Interviewer: A phenylalanine on a loop marks this site on the target, a Pvc16 N-terminal domain-containing protein.

The target sequence is: MKTAIRDCSGSLRALIERELQDDVDLSPYFDPFDPSPDAIGTMIVTLNNPEELAETDHEGVSLWLYLVERDAETLNQPPRRIARDRLLRRPLPLRLHYLVTPQVNHKTREQAGELEQLILGKVLQLFHDEASLSGARLVNTLSGQPLEFFVRLEPLSLEQITRVWEALDRPYQLCVSYEVSVVPIDSAAEAAMIVPVDVSMPETGVARALEDA

The starting nanobody is: QVQLQESGGGLVQAGGSLRLSCAASGRSISRQNMGWFRQAPGKEREFVATVKGTDGSTVYADFVKGRFTLSRDNAKNMVYLQMNSLKPEDTAVYYCGAGSPYYDDFEPQYINYWGQGTQVTVSS

Predicted complex (target, then binder):
């Protein structure tokens, strides 16, 4: 479905936000429902890139989808047969690359760098402890789908990181990169018609329910 | 933790009115973005209206502007949606949502707490 990228991003954003809000040390910064007075819980988790977040008055985490890549390992899977005269196109398999960048205002907060490291450490802990996105972690059109995406920390070189930050036209900030795989884009085309072969087939021999995507 | 409970849905004829209520418990919602979304079968959840926690301003989706009125009662920890001049296309499950006032947009992905929903059915 065409919403898969958007809702994968939304699922990751919501998961990271929830874990930061629930952490005993970070909840004062991320839980806006805290009854304490004066600007508690002001930090956000946004899909905006680091430059866009820095242009606002907000602090928190940028979860930026910076590269969409076709997954070569699942290429060339044949169309799935769904009826005697019908074939279904396989989904386009994607790997999504997200840059996770904590952004704390260094002019207004004491020890902002330590807080950025603590935020990043929590995100690393989250995905080390559970390296998948499935079930209750999926939102919107992905919710209730039998889908599972794997979240992997990427070993970006200094050269690769520098190129990403050059594209942002911003000074480098402490960040990590995650790959999410395999995110499917389903075909919008109806199942392709096929001409039945000139060999007799039992009426029930081919037509099974093919439910998986 | 916040719990949200919608009420006031039901069956109504076209041109009629309903008042939806959202009761919040657990935490105060006085500083939060509060609002309503709706979902028809087979469709995505869509924005209806919000009242912002930062300044109390209201924003309405174009398809309901002038017909629906959102209000907040902080003393009762309640949000209301007065729906007038209802049309059959307003038929949906209506969800109350609560989210951080620090996001610029009130979209489903930024909602921290959802109610279970209340059915509104508008017959022609």
């Amino acid at each position: 479905m065409k919403t898969a990228i958007r809702d994968c991003s939304g699922s990751l954003r919501a998961l990271i936000e929830r874990e930061l809000q629930d952490d005993v040390d970070l909840s004062p910064y991320f839980d806006p429902f805290d009854p304490s007075p004066d600007a508690i819980g002001t930090m956000i988790v946004t899909l905006n890139n680091p430059e866009e977040l820095a242009e606002t008055d907000h602090e928190g985490v940028s979860l930026w989808l910076y590269l969409v890549e076709r997954d070569a390992e699942t290429l060339n899977q044949p169309p799935r047969r769904i009826a005697r005269d019908r074939l279904l196109r396989r989904p386009l398999p994607l790997r999504l690359h997200y840059l996770v960048t904590p952004q704390v205002n260094h002019k207004t907060r004491e020890q902002a760098g330590e807080l950025e490291q603590l935020i990043l450490g929590k995100v690393l802990q989250l995905f080390h402890d559970e390296a998948s996105l499935s079930g209750a972690r999926l939102v919107n059109t992905l919710s209730g789908q039998p889908l599972e995406f794997f979240v992997r920390l990427e070993p970006l070189s200094l050269e690769q990181i520098t190129r990403v930050w050059e594209a942002l036209d911003r000074p480098y900030q402490l960040c990590v990169s995650y790959e999410v795989s395999v995110v499917p884009i389903d075909s919008a085309a109806e199942a392709a018609m096929i001409v039945p072969v000139d060999v007799s087939m039992p009426e029930t021999g081919v037509a099974r329910a093919l439910e998986d995507a | 933790q916040v719990q949200l409970q919608e009420s006031g849905g039901g069956l109504v004829q076209a041109g009629g009115s309903l008042r939806l209520s959202c009761a919040a418990s657990g935490r105060s919602i006085s500083r939060q973005n509060m609002g309503w979304f709706r979902q028809a079968p087979g469709k995505e959840r869509e924005f209806v209206a919000t009242v912002k926690g930062t300044d109390g301003s209201t924003v309405y989706a174009d398809f309901v502007k002038g017909r629906f009125t959102l209000s907040r009662d902080n003393a009762k920890n309640m949000v209301y949606l007065q729906m007038n001049s209802l049309k059959p296309e307003d038929t949906a499950v209506y969800y109350c949502g609560a989210g951080s006032p620090y996001y610029d947009d009130f979209e489903p992905q930024y909602i921290n707490y959802w109610g279970q929903g209340t059915q509104v059915t508008v017959s022609s």

How do they meet?

Designer: Every structure and binding effect here is computed rather than measured. Numbering runs sequentially along each chain, not by an antibody scheme. That phenylalanine, target Phe33, lies against binder Val2, Arg27, Gln32, Ala98, Asn112 and Tyr113. The binder's CDR3 loop also reaches a target helix bearing Arg13, Glu17 and Gln21.

Interviewer: Could Ile29→Val, in CDR1, cost the binder some of its grip?

Designer: No, the predicted grip tightens. Isoleucine makes no steady target contact, while the smaller valine just grazes target Phe33. So faint a contact hardly explains the gain, though valine may let the loop settle better. Val29 joins the parent sequence, the best design so far, against which each round is judged.

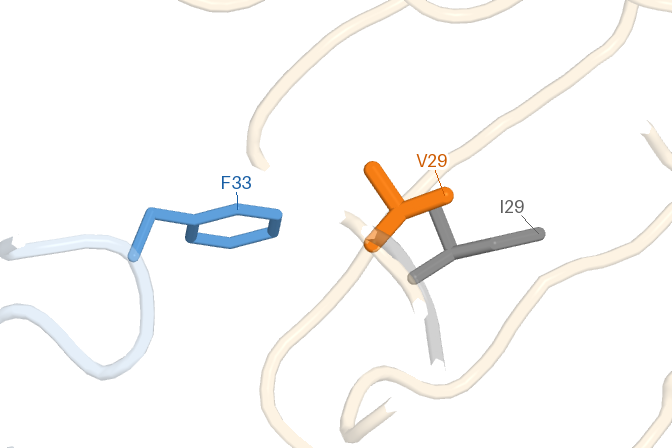
Binder Ile29→Val beside target Phe33, with the old side chain gray, the new one orange and target residues blue. The close-ups each come from a single predicted structure, whose polar contacts are dashed; the description keeps to bonds found in a majority of the models.

Interviewer: Does the Gln109→Ser variant, in CDR3, lose affinity?

Designer: No, it gains predicted affinity. Both residues hydrogen-bond to target Arg13 through their backbone, but glutamine rests against target Gly10 and serine against Val139. The shorter side chain may fit more easily there. Ser109 is carried forward.

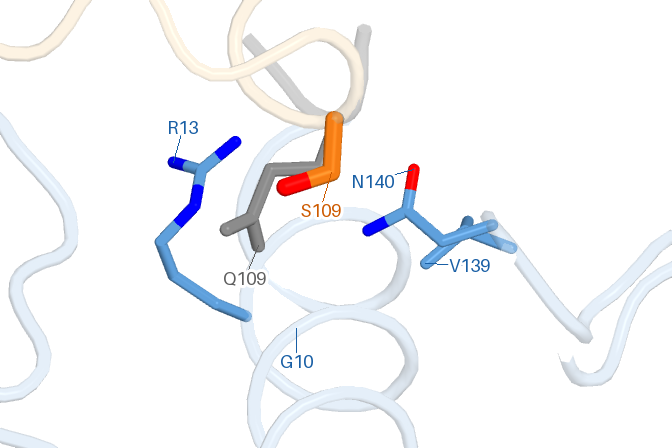
Binder Gln109→Ser with target Gly10, Arg13, Val139 and Asn140.

Interviewer: If Gly53→Ala, in CDR2, were the only difference from the parent sequence, would binding remain the same?

Designer: No, it is predicted to decrease sharply. Neither residue has a steady target contact, yet binder Gln32 loses its hydrogen bond to the backbone of target Pro32, and binder Ala98 leaves target Phe33. Perhaps the added methyl group disturbs the neighbouring loops. Gly53 stays.

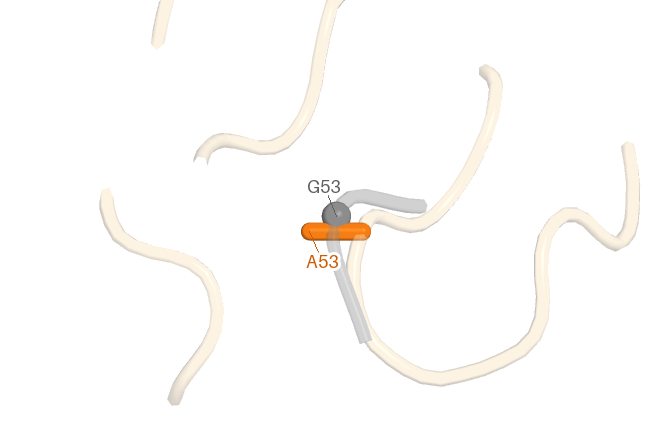
Binder Gly53→Ala, with no target residue close enough to draw.

Interviewer: Does binding rise after Tyr110→Asn, in CDR3?

Designer: No, modelled binding falls. Tyrosine lies against target Arg13, which asparagine only brushes. An aromatic face suits arginine's flat, charged end, and the small amide is probably a poor substitute. Binder Tyr102 and Ser109 also lose their packing against target His58 and Val139, respectively. Tyr110 stays.

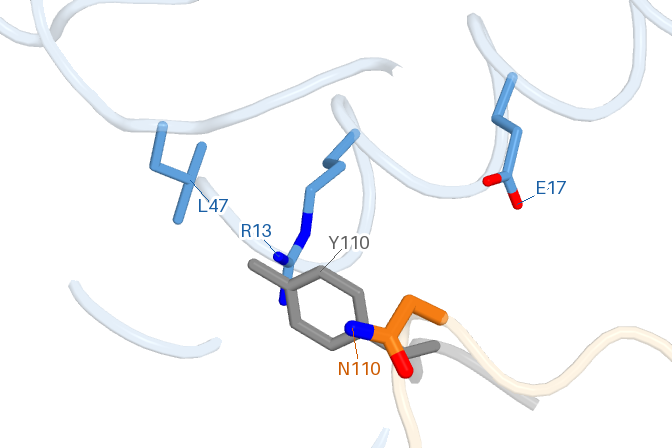
Binder Tyr110→Asn with target Arg13, Glu17 and Leu47.

Interviewer: Is binding impaired by Tyr102→Ser, also in CDR3?

Designer: Yes, predicted binding is impaired. Tyrosine covers target Gly41, Thr42 and His58. Serine keeps the hydrogen bond from its backbone to His58 and adds one to the backbone of Thr42, but gives up the packing. The ring's broad surface seems worth more than the extra bond, and the edit is dropped.

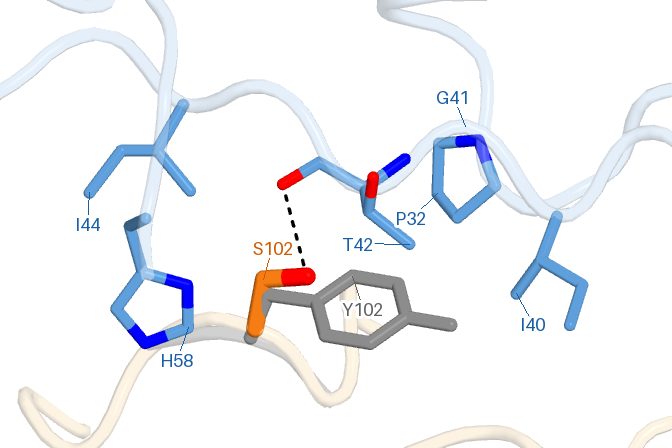
Binder Tyr102→Ser with target residues including Gly41, Thr42 and His58.

Interviewer: Could Tyr103→Pro, next door, cost the binder some grip?

Designer: Yes, the predicted grip loosens greatly. Tyrosine hydrogen-bonds to target Arg13, Glu17 and the backbone of Val45, while nestling against Glu17 and Ile44. The proline variant cannot be placed reliably, so its contacts are unknown. Proline lacks tyrosine's reach and hydroxyl and constrains the backbone, any of which could matter. Tyr103 stays.

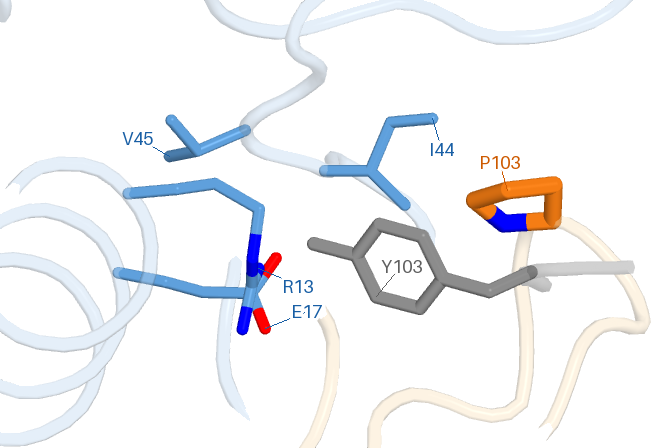
Binder Tyr103→Pro with target Arg13, Glu17, Ile44 and Val45.

Interviewer: Does the Tyr110→Asp variant lose affinity?

Designer: Yes, much of the predicted affinity is lost. Aspartate forms a salt bridge with target Arg13, and binder Asn112 regains a hydrogen bond to target Glu17 that comes and goes between designs. But the ring's packing is gone, binder Tyr102 no longer rests on target His58, and binder Ser109 shifts from target Val139 to Gly10. With the asparagine round, this suggests that covering Arg13 matters more than pairing its charge. The edit is dropped.

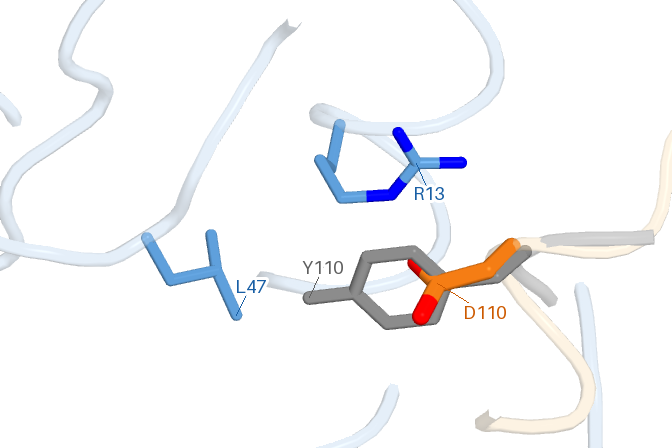
Binder Tyr110→Asp with target Arg13 and Leu47.

Interviewer: If Tyr102→Arg were the only edit to the parent sequence, would binding remain the same?

Designer: No, it is expected to decrease steeply. Tyrosine's contacts with target Gly41, Thr42 and His58 give way to an arrangement too uncertain to interpret. Since serine also falls short, I infer that this patch prefers a flat ring to either a small polar group or a long charged one. Tyr102 stays.

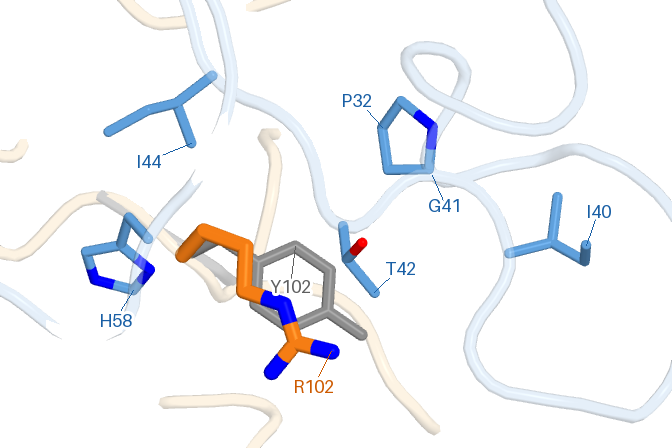
Binder Tyr102→Arg with target residues including Pro32, Gly41, Thr42 and His58.

Interviewer: Does binding rise after Tyr113→Thr, at the end of CDR3?

Designer: No, computed binding falls a long way. Tyrosine leans on target Phe33, whereas threonine makes no steady contact. Binder Ala98 and Asn112 lose Phe33 too, although Asn112 gains its bond to target Glu17. The large ring probably helps hold the cluster around Phe33 together, and it is kept.

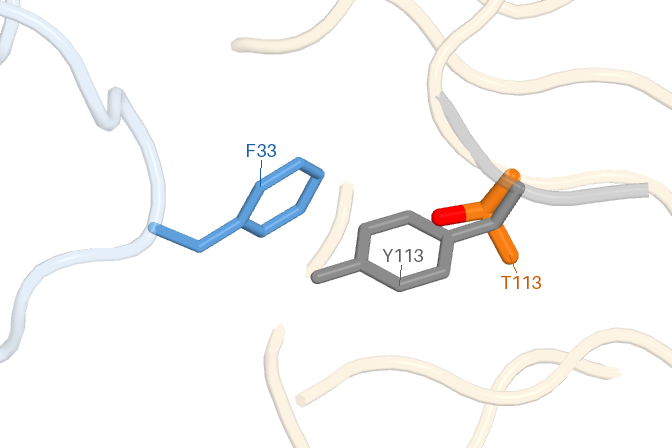
Binder Tyr113→Thr beside target Phe33.

Interviewer: Is binding impaired by Ala98→Val, near the start of CDR3?

Designer: No, predicted binding is about preserved. Both side chains sit against target Phe33, so there seems to be room for two more methyl groups but little reward for them. The parent sequence keeps Ala98.

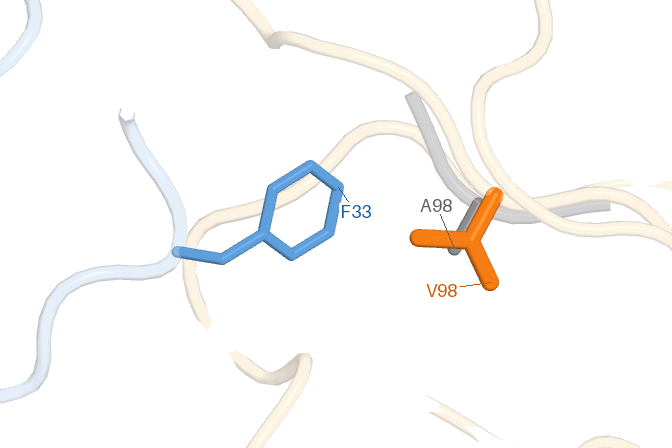
Binder Ala98→Val beside target Phe33.

Interviewer: Could Gly99→Ile, one position along, cost the binder some grip?

Designer: Yes, the modelled grip loosens greatly. Glycine skims target Phe33, and isoleucine has no steady contact. Binder Ala98 and Asn112 come off Phe33, and binder Tyr102 stops packing against target His58. Contacts gained from binder Ser109 to target Gly10 and from binder Asn112 to target Glu17 do not compensate. Isoleucine, which branches right beside the backbone, may distort the loop. Gly99 stays.

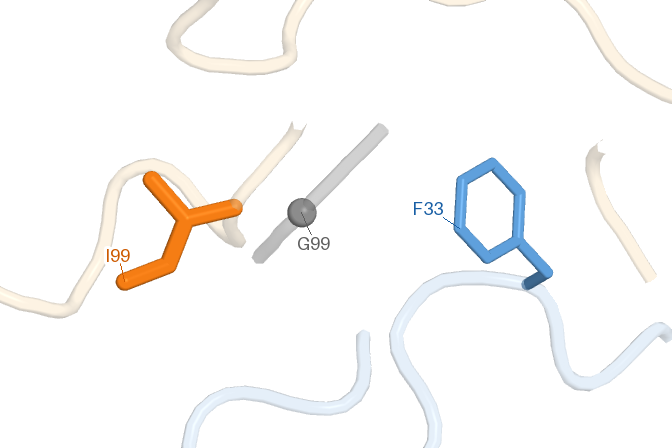
Binder Gly99→Ile beside target Phe33.

Interviewer: Does the variant with both Gln32→Ile in CDR1 and Thr54→Ser in CDR2 lose affinity?

Designer: No, it gains predicted affinity. Glutamine touches target Pro32 and Phe33 and hydrogen-bonds to the Pro32 backbone. Isoleucine keeps only Phe33, a natural partner for a nonpolar side chain. Position 54 has no steady contact either way. Elsewhere, binder Arg27 picks up a hydrogen bond to the target's Pro32 backbone and binder Asn112 one to target Glu17, while binder Ala98 leaves Phe33. The edits arrive together, so neither gets sole credit, and both are carried forward.

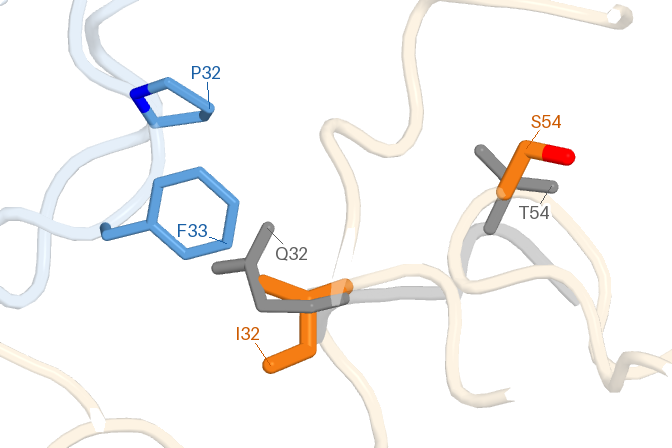
Binder Gln32→Ile and Thr54→Ser with target Pro32 and Phe33.

Interviewer: If Ile32→Met were the only difference from this new parent sequence, would binding remain the same?

Designer: No, it is predicted to decrease. Methionine still meets target Phe33, but binder Asn112 loses its hydrogen bond to target Glu17. Being nonpolar is apparently not enough, and isoleucine's more compact, less flexible shape may support its neighbours better. Ile32 stays.

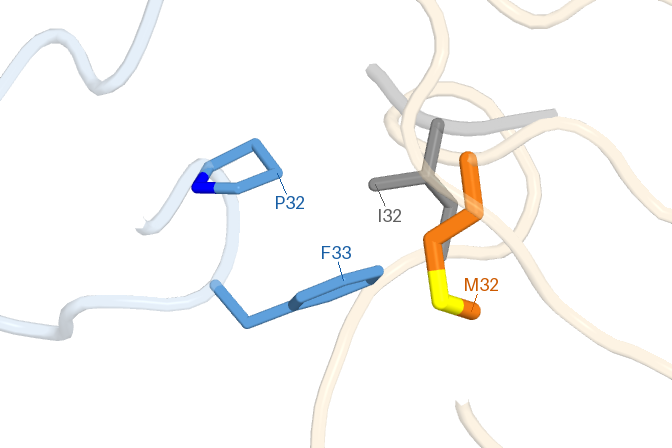
Binder Ile32→Met with target Pro32 and Phe33.

Interviewer: Does binding rise after Gly99→Tyr?

Designer: No, computed binding stays roughly flat. Like glycine, tyrosine only grazes target Phe33. Binder Ile32 gains contact with target Pro32 and binder Ala98 with Phe33, while Pro32 loses its hydrogen bond from binder Arg27 and its packing with binder Tyr102. These shifts may cancel. Size alone therefore seems not to explain the isoleucine result here, although the parent sequence differs between the two rounds. Gly99 is kept.

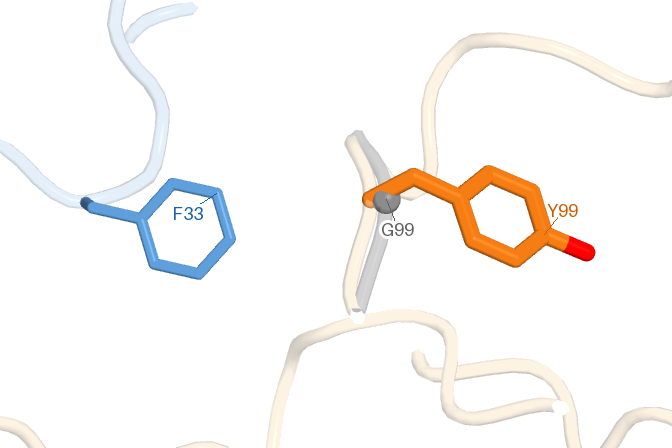
Binder Gly99→Tyr beside target Phe33.

Interviewer: Is binding impaired by Tyr103→Asp?

Designer: Yes, predicted binding is severely impaired. The hydrogen bonds to target Arg13, Glu17 and Val45 disappear, along with the packing against Glu17 and Ile44. Aspartate also puts a negative charge close to Glu17, so repulsion probably compounds the loss of the tyrosine. The edit is dropped.

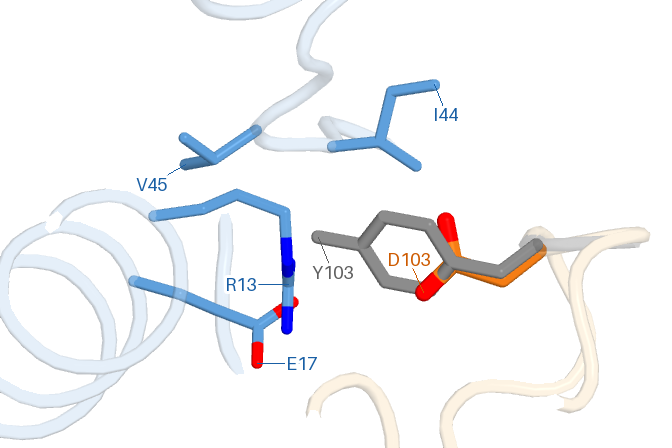
Binder Tyr103→Asp with target Arg13, Glu17, Ile44 and Val45.

Interviewer: Which design comes out best overall?

Designer: The one carrying Ile29→Val, Gln32→Ile, Thr54→Ser and Gln109→Ser. It is predicted to bind far better than the start, and its interface is modelled with confidence.

Its sequence is: QVQLQESGGGLVQAGGSLRLSCAASGRSVSRINMGWFRQAPGKEREFVATVKGSDGSTVYADFVKGRFTLSRDNAKNMVYLQMNSLKPEDTAVYYCGAGSPYYDDFEPSYINYWGQGTQVTVSS

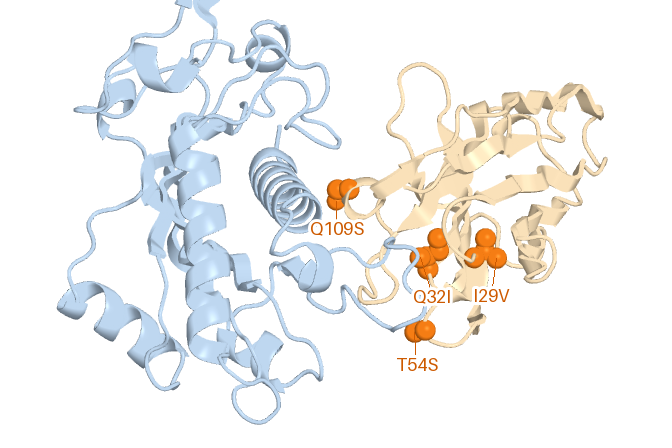
The final complex, with the target pale blue, the binder pale orange and the side chains that differ from the start as orange spheres.

Interviewer: What does this target want from a binder?

Designer: The predictions favor four tyrosines in the binder's CDR3. Tyr102 covers target Pro32, Gly41, Thr42 and His58. Tyr103 combines packing with hydrogen bonds to target Arg13, Glu17 and the Val45 backbone. Tyr110 lies against target Arg13, and Tyr113 against target Phe33. Binder Val2, Arg27, Ile32 and Asn112 complete the cluster around Phe33, with Asn112 also bonding to target Glu17 and Gln21.

Elsewhere on the binder, they favor valine at 29, a small serine at 109, glycine at 53, and isoleucine at 32 together with serine at 54. Valine at 98 and tyrosine at 99 are tolerated without clear benefit. They disfavor methionine at 32, isoleucine at 99, proline or a negative charge at 103, and every tested replacement of those four rings, even one that brings a new hydrogen bond or salt bridge.